VapC from Actinomycetes is a ribonuclease, a member of a family best known as the toxins of bacterial toxin-antitoxin systems. The site in question was a surface of helices and connecting loops, with a hydrophobic patch bordered by charged and polar side chains.

Target sequence: MTLVDVGVWLAAVWGKHQHHEVAATWIDEHPGNLLFCRVTQTGLLRLLSNPSVMGSDVVTRSGAWRVFDQLLEDERISWVDEPMELEGVFRAVSAREDNSHKLWTDDYLAAFAQTASVELATLDRKLAARYPSVQVVTLGTGAH

Starting minibinder, 83 residues: DKNDEEAPGEMIFRRRIEEKDGIRLPFAIFDPKTNEMHYFEVTLSYEEAKNYKATVVEDKDGNIRLRITTPKGVTYAKKVKKQ

Structure prediction before any mutation:
Amino acid sequence: MTLVDVGVWLAAVWGKHQHHEVAATWIDEHPGNLLFCRVTQTGLLRLLSNPSVMGSDVVTRSGAWRVFDQLLEDERISWVDEPMELEGVFRAVSAREDNSHKLWTDDYLAAFAQTASVELATLDRKLAARYPSVQVVTLGTGAH
Amino acid sequence: DKNDEEAPGEMIFRRRIEEKDGIRLPFAIFDPKTNEMHYFEVTLSYEEAKNYKATVVEDKDGNIRLRITTPKGVTYAKKVKKQ
């Protein structure tokens, strides 16, 4: 079972994405279940509807839901609720002495993966070292 | 086809189904301009499936096609109904 970061979902569905082939191939060939949580679901919907991200390929908010619904036609892909003890782990990884405002989502997803005992898949090469208690799968390490 | 253009912005959903003699690849393509889903399928040999590229293109009449490029050349996936 693998919690999949928003960047991987976006790359997998958007044919023009720089990392499309890597992400789409990884999803195709993944032997287990692929998970959304509320944070990654809303993250994908937001990115698909953002013209600064998508350019001329931007979809309406209704269109973003259709993309999400089409992903869930694959029986390996499902949305899952927050694990019961998440807040304690999230506080432990995120209550730090800095003001790194961009780490909140990464800290949340790492806490989710740790608490649920699932892998975390990402295109971000920095996550594995940042969260040693999480089994991080970093896409693209063997690809062009 | 020289008149085909790579279509902007389609969202691509693909599956990989292993079969006795190859890999069956059903595709769904969402076109954000028309809000329509288009479905295609191709079967590739195991060797072809290791190194292929699927490209959404639009012909001069505005029809969406799915171009499959392998080391052996270019072909087009068959348009199909939703399963």

On the target, V13, W14, L48, M54, V59, V67 and L71 supplied the hydrophobic surface. E21, D28 and E29 formed one acidic group, and D74 and E75 another. The binder met this site mainly through its first strand, including M11 to R16, with further contacts from the preceding loop and its second and third strands. All structures were computed rather than measured, as was every verdict on whether an edit strengthened, weakened or maintained binding. Each step started from the baseline, the best design up to that point.

The first step combined R15->E and R16->F on the binder's first strand, and predicted binding was sharply reduced. R15 had formed salt bridges with target D74 and E75, though close to the like-charged R76, and R16 had rested against target D28. The variant could not be placed reliably, so its contacts are unknown. Reversing one positive charge and removing another beside acidic residues was probably unfavorable. The starting design remained the baseline.

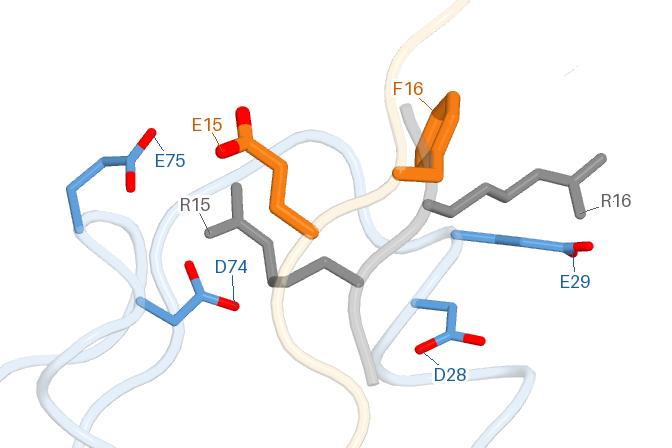
R15->E and R16->F laid onto the earlier pose, with old side chains in gray, new ones in orange, and target D28, E29, D74 and E75 in blue. In every panel, a dashed line is a polar contact in that particular model; the text goes by what most predictions agree on, which may be fewer bonds.

The second step, F13->H with A28->L, underperformed badly in silico and was dropped. Binder F13 had lain against target V13, V67, Q70 and L71, and A28, on the second strand, against Q70. No trustworthy binding mode emerged. Histidine may have been too polar for that surface, or leucine too bulky beside it.

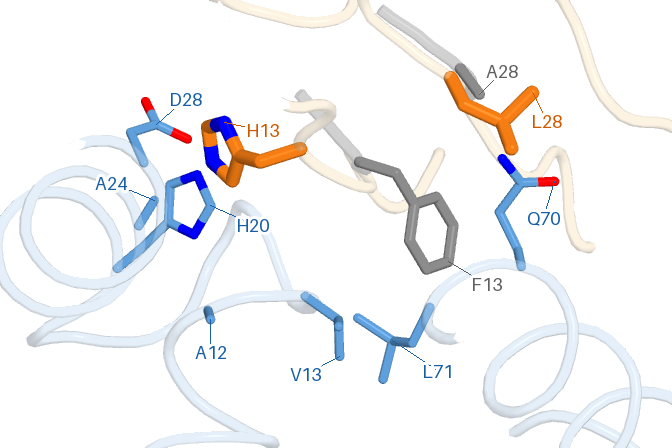
F13->H and A28->L superimposed on the earlier pose, near target V13, Q70 and L71.

In step three, the loop edits E6->D and P32->W sent computed binding steeply down. Binder E6 had made a salt bridge with target K16, while P32 had only grazed target D57, V58 and V59. The variant had no dependable pose and was discarded. The shorter acid might not have reached the lysine, and tryptophan might have crowded the target loop.

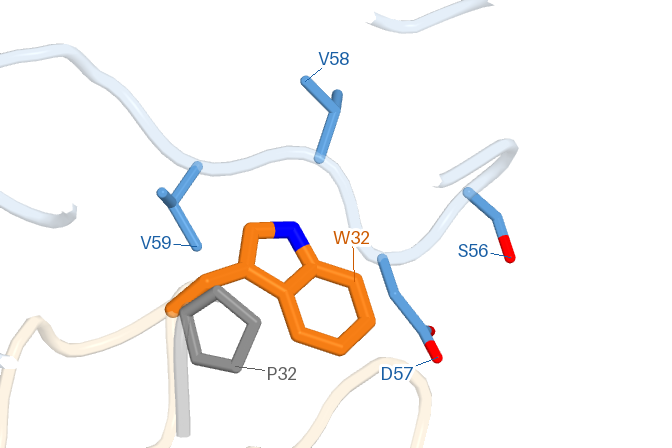
P32->W beside target S56, D57, V58 and V59.

Step four made a single loop edit, Y52->W, and predicted binding improved. Both rings only brushed target D28, although elsewhere binder I12 gained contact with target H20. The local contacts did not explain the gain, which may have been indirect. W52 was carried forward.

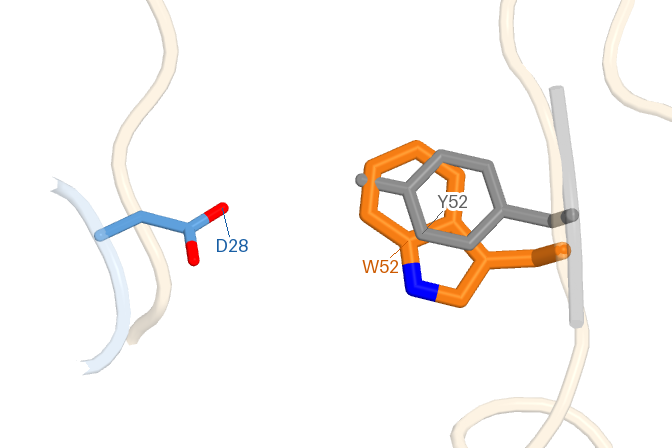
Y52->W with target D28.

With M11->F and F30->Y in step five, the modelled interface improved. Binder M11 had contacted target V13, W14, M54 and V67, and phenylalanine kept these while also reaching L48 and V59. On the second strand, F30 had been lying against target V59 and R66, whereas Y30 lay against R66 and V67. Fuller coverage of the hydrophobic patch by a rigid ring is an attractive explanation, but neither edit was tested alone. Both entered the baseline.

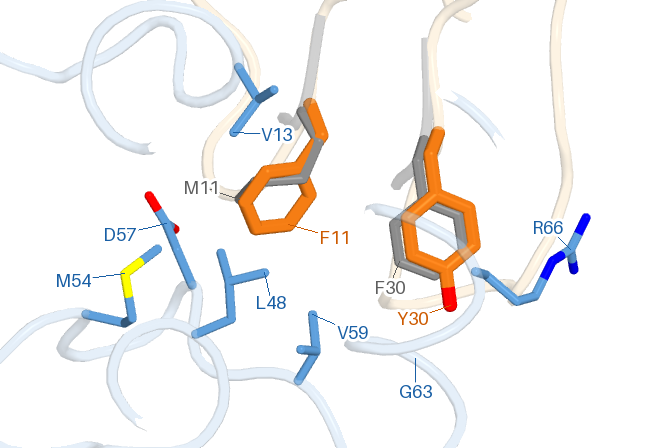
M11->F and F30->Y among target V13, L48, M54, V59 and R66.

Step six paired L25->Y with Y46->K and outperformed the baseline in silico. Binder position 25, on the second strand, went from no stable contact to a light touch on target D28, while loop position 46 engaged the target in neither form. Binder R16 also picked up target E29. These small changes around the acidic helix offered only a partial explanation. Both edits were kept.

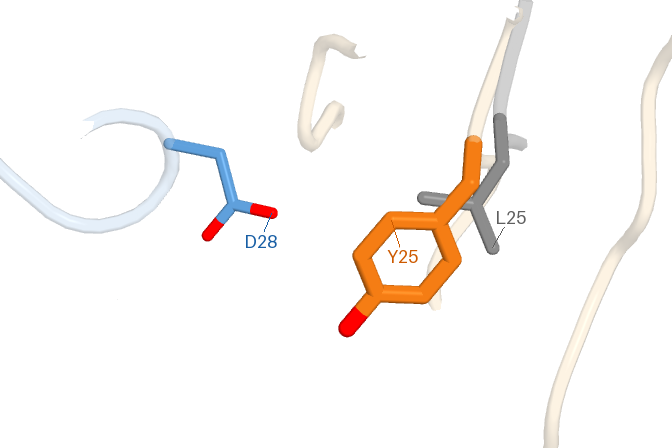
L25->Y near target D28.

Step seven brought together A7->V, N35->Q and V74->K, and predicted binding fell a long way. Binder N35, on the third strand, had hydrogen-bonded to target R66. Neither A7 in the leading loop nor V74 on the sixth strand had a persistent contact in this baseline. With no reliable placement for the variant, the cause remained unclear, and the edits were set aside.

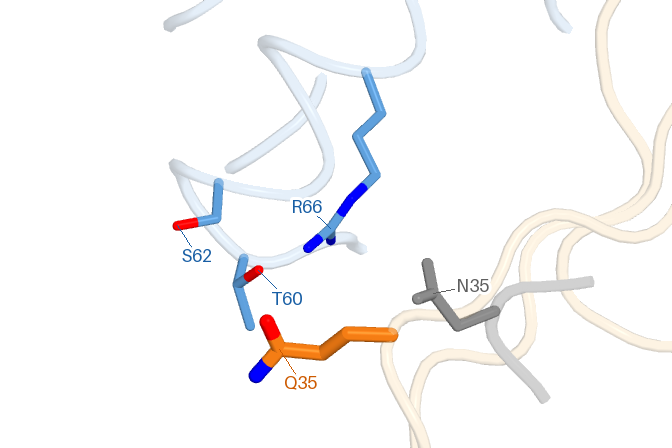
N35->Q with target T60, S62 and R66.

The eighth step, E10->Q, was predicted to be neutral. In the loop before the first strand, E10 had skimmed target V13, W14 and G15, whereas Q10 formed a main-chain hydrogen bond with the backbone of G15. That bond brought no evident net advantage, and the baseline stayed as it was.

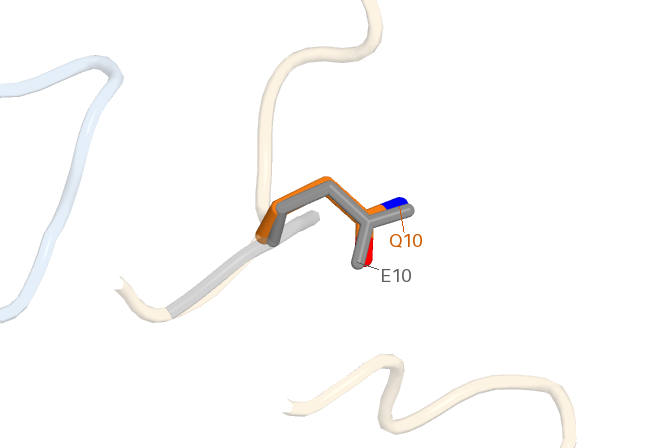
E10->Q, with no target residue near enough to be drawn.

In step nine, I12->F and Y30->S made the modelled interface deteriorate severely. F12 preserved the isoleucine's backbone hydrogen bond to target V13 and its contact with H20, and added G15. S30, however, gave up the tyrosine's contacts with target R66 and V67. Binder R14, R16 and P32 also lost their packing against target D28, E29 and V59, respectively. Removing the ring at 30 is a plausible cause, though the larger residue at 12 could have shifted the strand. Neither edit was retained.

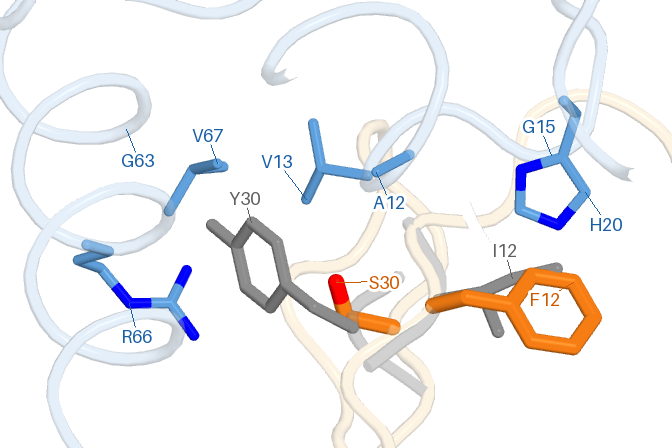
I12->F and Y30->S with target V13, G15, H20, R66 and V67.

Step ten tried V74->K alone, and predicted binding was unchanged. Neither side chain made lasting contact with the target, and the edit was not adopted. By inference, the loss in step seven owed more to the other edits, or to the combination, than to this lysine itself.

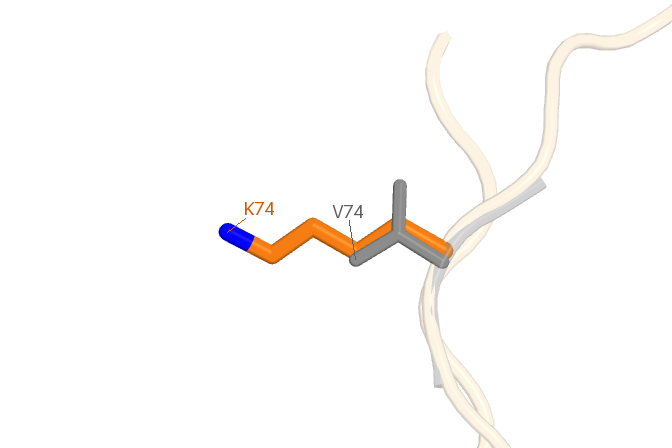
V74->K on the binder, with no target residue within drawing range.

The eleventh step, F11->L with R14->P and K53->E, was predicted to be strongly deleterious. Binder F11 had covered the hydrophobic patch. R14 had made salt bridges with target E21 and D28, hydrogen-bonded to T25 and leaned on A24, while K53, on the fourth strand, had touched E21. The variant found no convincing pose and was dropped. Proline would remove the arginine's interactions and probably distort the strand, and a glutamate near E21 could add repulsion.

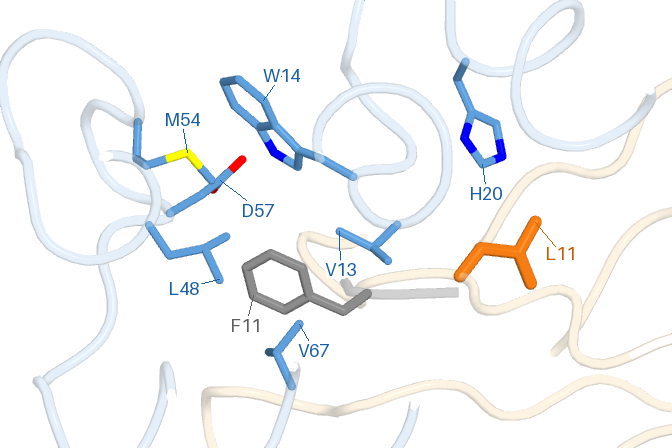
F11->L laid onto the earlier pose, among target V13, W14, L48, M54 and V67.

Step twelve combined E10->Q, N35->Q and E58->K, and computed binding went up. Q10 again bonded backbone to backbone with target G15, and now binder P8 did likewise with target K16, also nestling against it. Q35 kept only a faint contact with target R66 in place of the earlier hydrogen bond, and binder P32 lost target V59. Position 58, on the fourth strand, had no regular contact before or after. A better-seated leading loop may explain the gain, but E10->Q alone had been neutral, so the credit belongs to the set. All three edits joined the baseline.

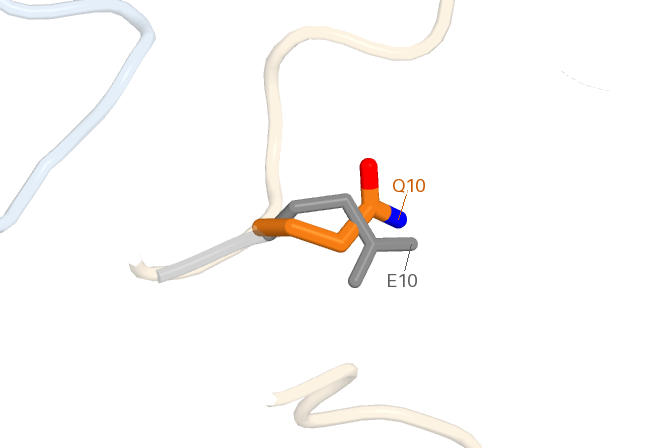
E10->Q in close-up, with no target residue close enough to appear.

Step thirteen changed that loop with P8->L and G9->W, and predicted binding was greatly reduced. W9 lay against target G15 and K16, where glycine had only brushed K16 and D57, and binder P32 regained target V59. However, L8 lost both the proline's packing and its backbone bond with K16. The loop's shape may have depended on the rigidity of proline, the freedom of glycine, or both. The baseline was kept.

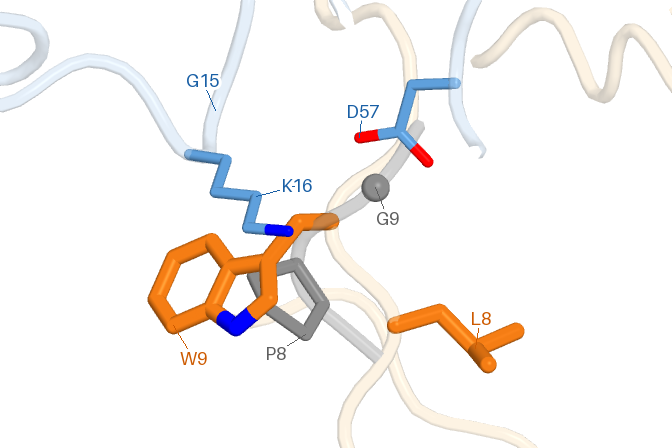
P8->L and G9->W beside target G15, K16 and D57.

In step fourteen, F13->N alone underperformed by a wide margin in silico. The ring's contacts with target V13, V67, Q70 and L71 gave way to a hydrogen bond to the Q70 backbone. Binder P8 also let go of target K16, and R15 lost its salt bridge to target D74. Extra contacts from binder A28 and Y30 did not compensate. This isolated edit suggests that hydrophobic bulk at 13 helped seat the whole strand, and F13 stayed.

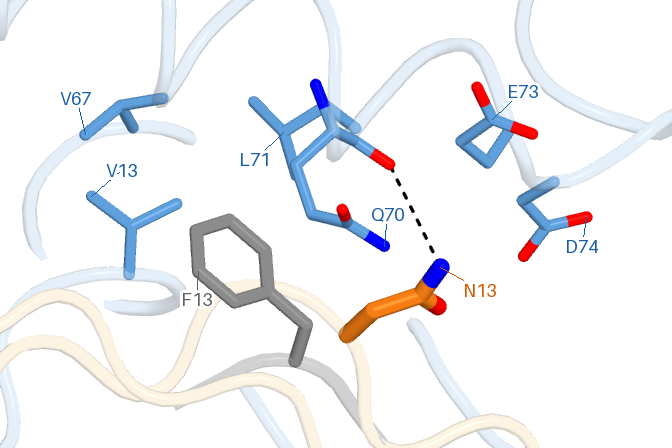
F13->N with target V13, V67, Q70, L71 and D74.

For step fifteen, F11->D and R14->P, computed binding dropped drastically. The variant could not be positioned with any certainty and was rejected. Aspartate would put a charge where the ring had met target W14, L48, M54 and their neighbors, while proline would again forfeit the salt bridges to target E21 and D28. Either could have been enough.

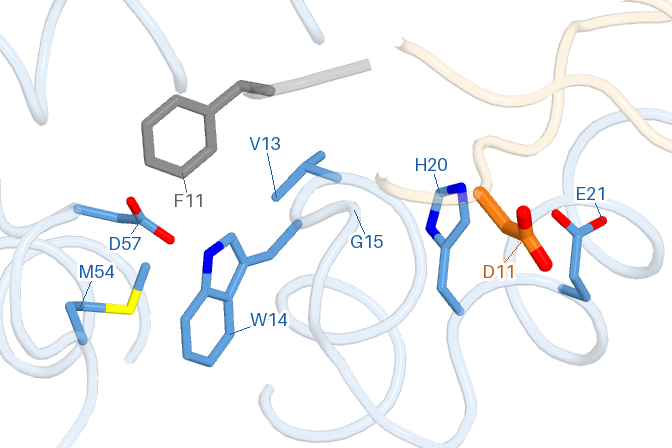
F11->D superimposed on the earlier pose, near target V13, W14, M54 and D57.

Step sixteen introduced F11->Y and R15->Y, and the modelled interface deteriorated. Y11 kept most of the hydrophobic contacts and hydrogen-bonded to the backbone of target D57, but lost W14. Y15 still lay against target D74 and hydrogen-bonded to Q70, but the salt bridges to D74 and E75 were gone. Among other shifts, binder P8 lost its backbone bond to target K16. The new hydrogen bonds apparently did not repay these losses, and neither edit was kept.

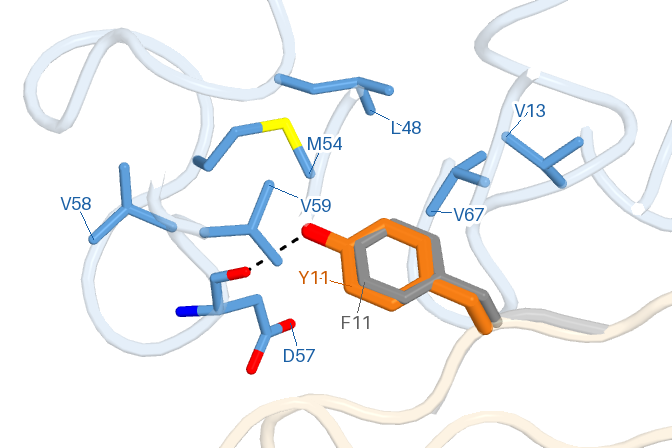
F11->Y among target V13, L48, M54, D57, V59 and V67.

The seventeenth step, R15->M alone, was predicted to be deleterious. Methionine maintained contact with target D74 and removed the like-charge approach to R76, but could not pair with D74 or E75 as arginine had. The positive charge therefore seemed worth more than any repulsion it incurred, and R15 remained.

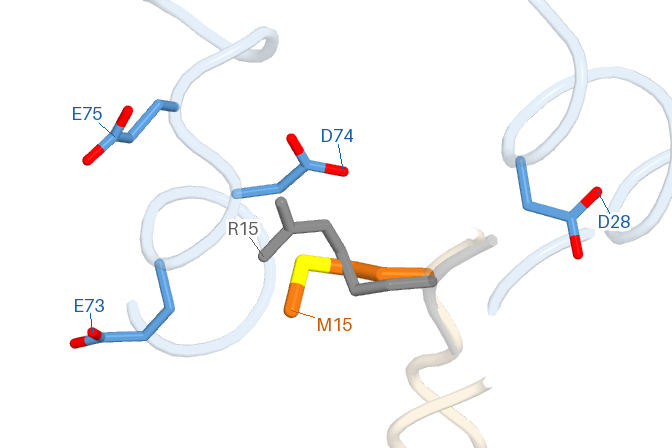
R15->M with target D28, E73, D74 and E75.

In step eighteen, F13->S, R14->T and R15->H reduced predicted binding heavily. Of the phenylalanine's target partners, S13 retained only Q70. T14 lost the network around target E21, T25 and D28 and merely grazed D74, while H15 rested on target E73 and D74 without salt bridges. The binder's second strand gained some contacts, but these seemingly could not replace hydrophobic burial and charge pairing together. The baseline stood.

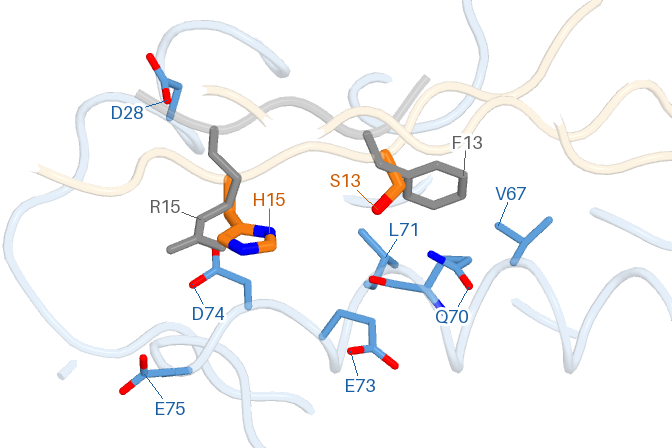
F13->S and R15->H near target V67, Q70, L71, E73, D74 and E75.

Step nineteen combined G9->S, F11->A and Q35->N, and computed binding went far down. S9 made closer contact than glycine with target K16 and D57, and N35 restored hydrogen bonding to target R66. A11, though, scarcely reached target V13 and V67, and binder P8 and Q10 lost their backbone bonds to target K16 and G15. Uncovering the hydrophobic patch and unseating the loop probably both contributed. These edits were discarded.

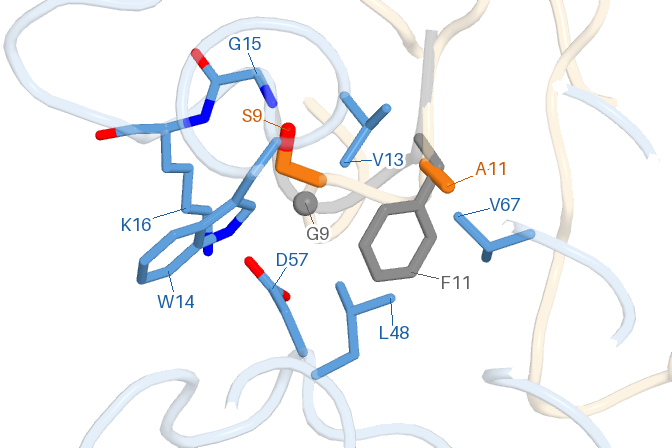
F11->A and G9->S with target V13, W14, K16, L48, D57 and V67.

The best design overall was the baseline from step twelve, carrying E10->Q, M11->F, L25->Y, F30->Y, N35->Q, Y46->K, Y52->W and E58->K. It far outperformed the starting design in silico, and its interface was predicted with confidence.

Final sequence: DKNDEEAPGQFIFRRRIEEKDGIRYPFAIYDPKTQEMHYFEVTLSKEEAKNWKATVVKDKDGNIRLRITTPKGVTYAKKVKKQ

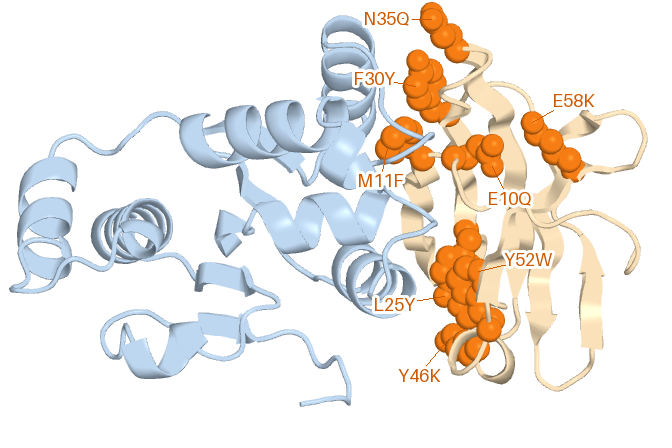
The final complex, with the target in pale blue, the binder in pale orange, and side chains that differ from the start as orange spheres.

Taken together, the predictions favored a binder whose first strand matched both the hydrophobic and the acidic parts of the site. Phenylalanine at binder position 11 covered target V13, W14, L48, M54, V59 and V67, and phenylalanine at 13 covered V13, V67, Q70 and L71. Arginine at 14 paired with target E21 and D28, arginine at 15 paired with D74 and E75, and R16 lay along D28 and E29. Single edits supported the choices at 13 and 15, while the evidence at 11, 14 and 16 came from combinations.

Around that core, the models favored backbone hydrogen bonds from binder P8, Q10 and I12 to target K16, G15 and V13, an aromatic residue at 30 against target R66 and V67, and tryptophan at 52, despite its slight contact. They disfavored designs with small or polar residues at 11, 13 or 30, proline in the first strand, loss of the arginines facing the acids, or bulky replacements for P8 and G9. An added hydrogen bond did not rescue predicted binding when a central ring or salt bridge was lost.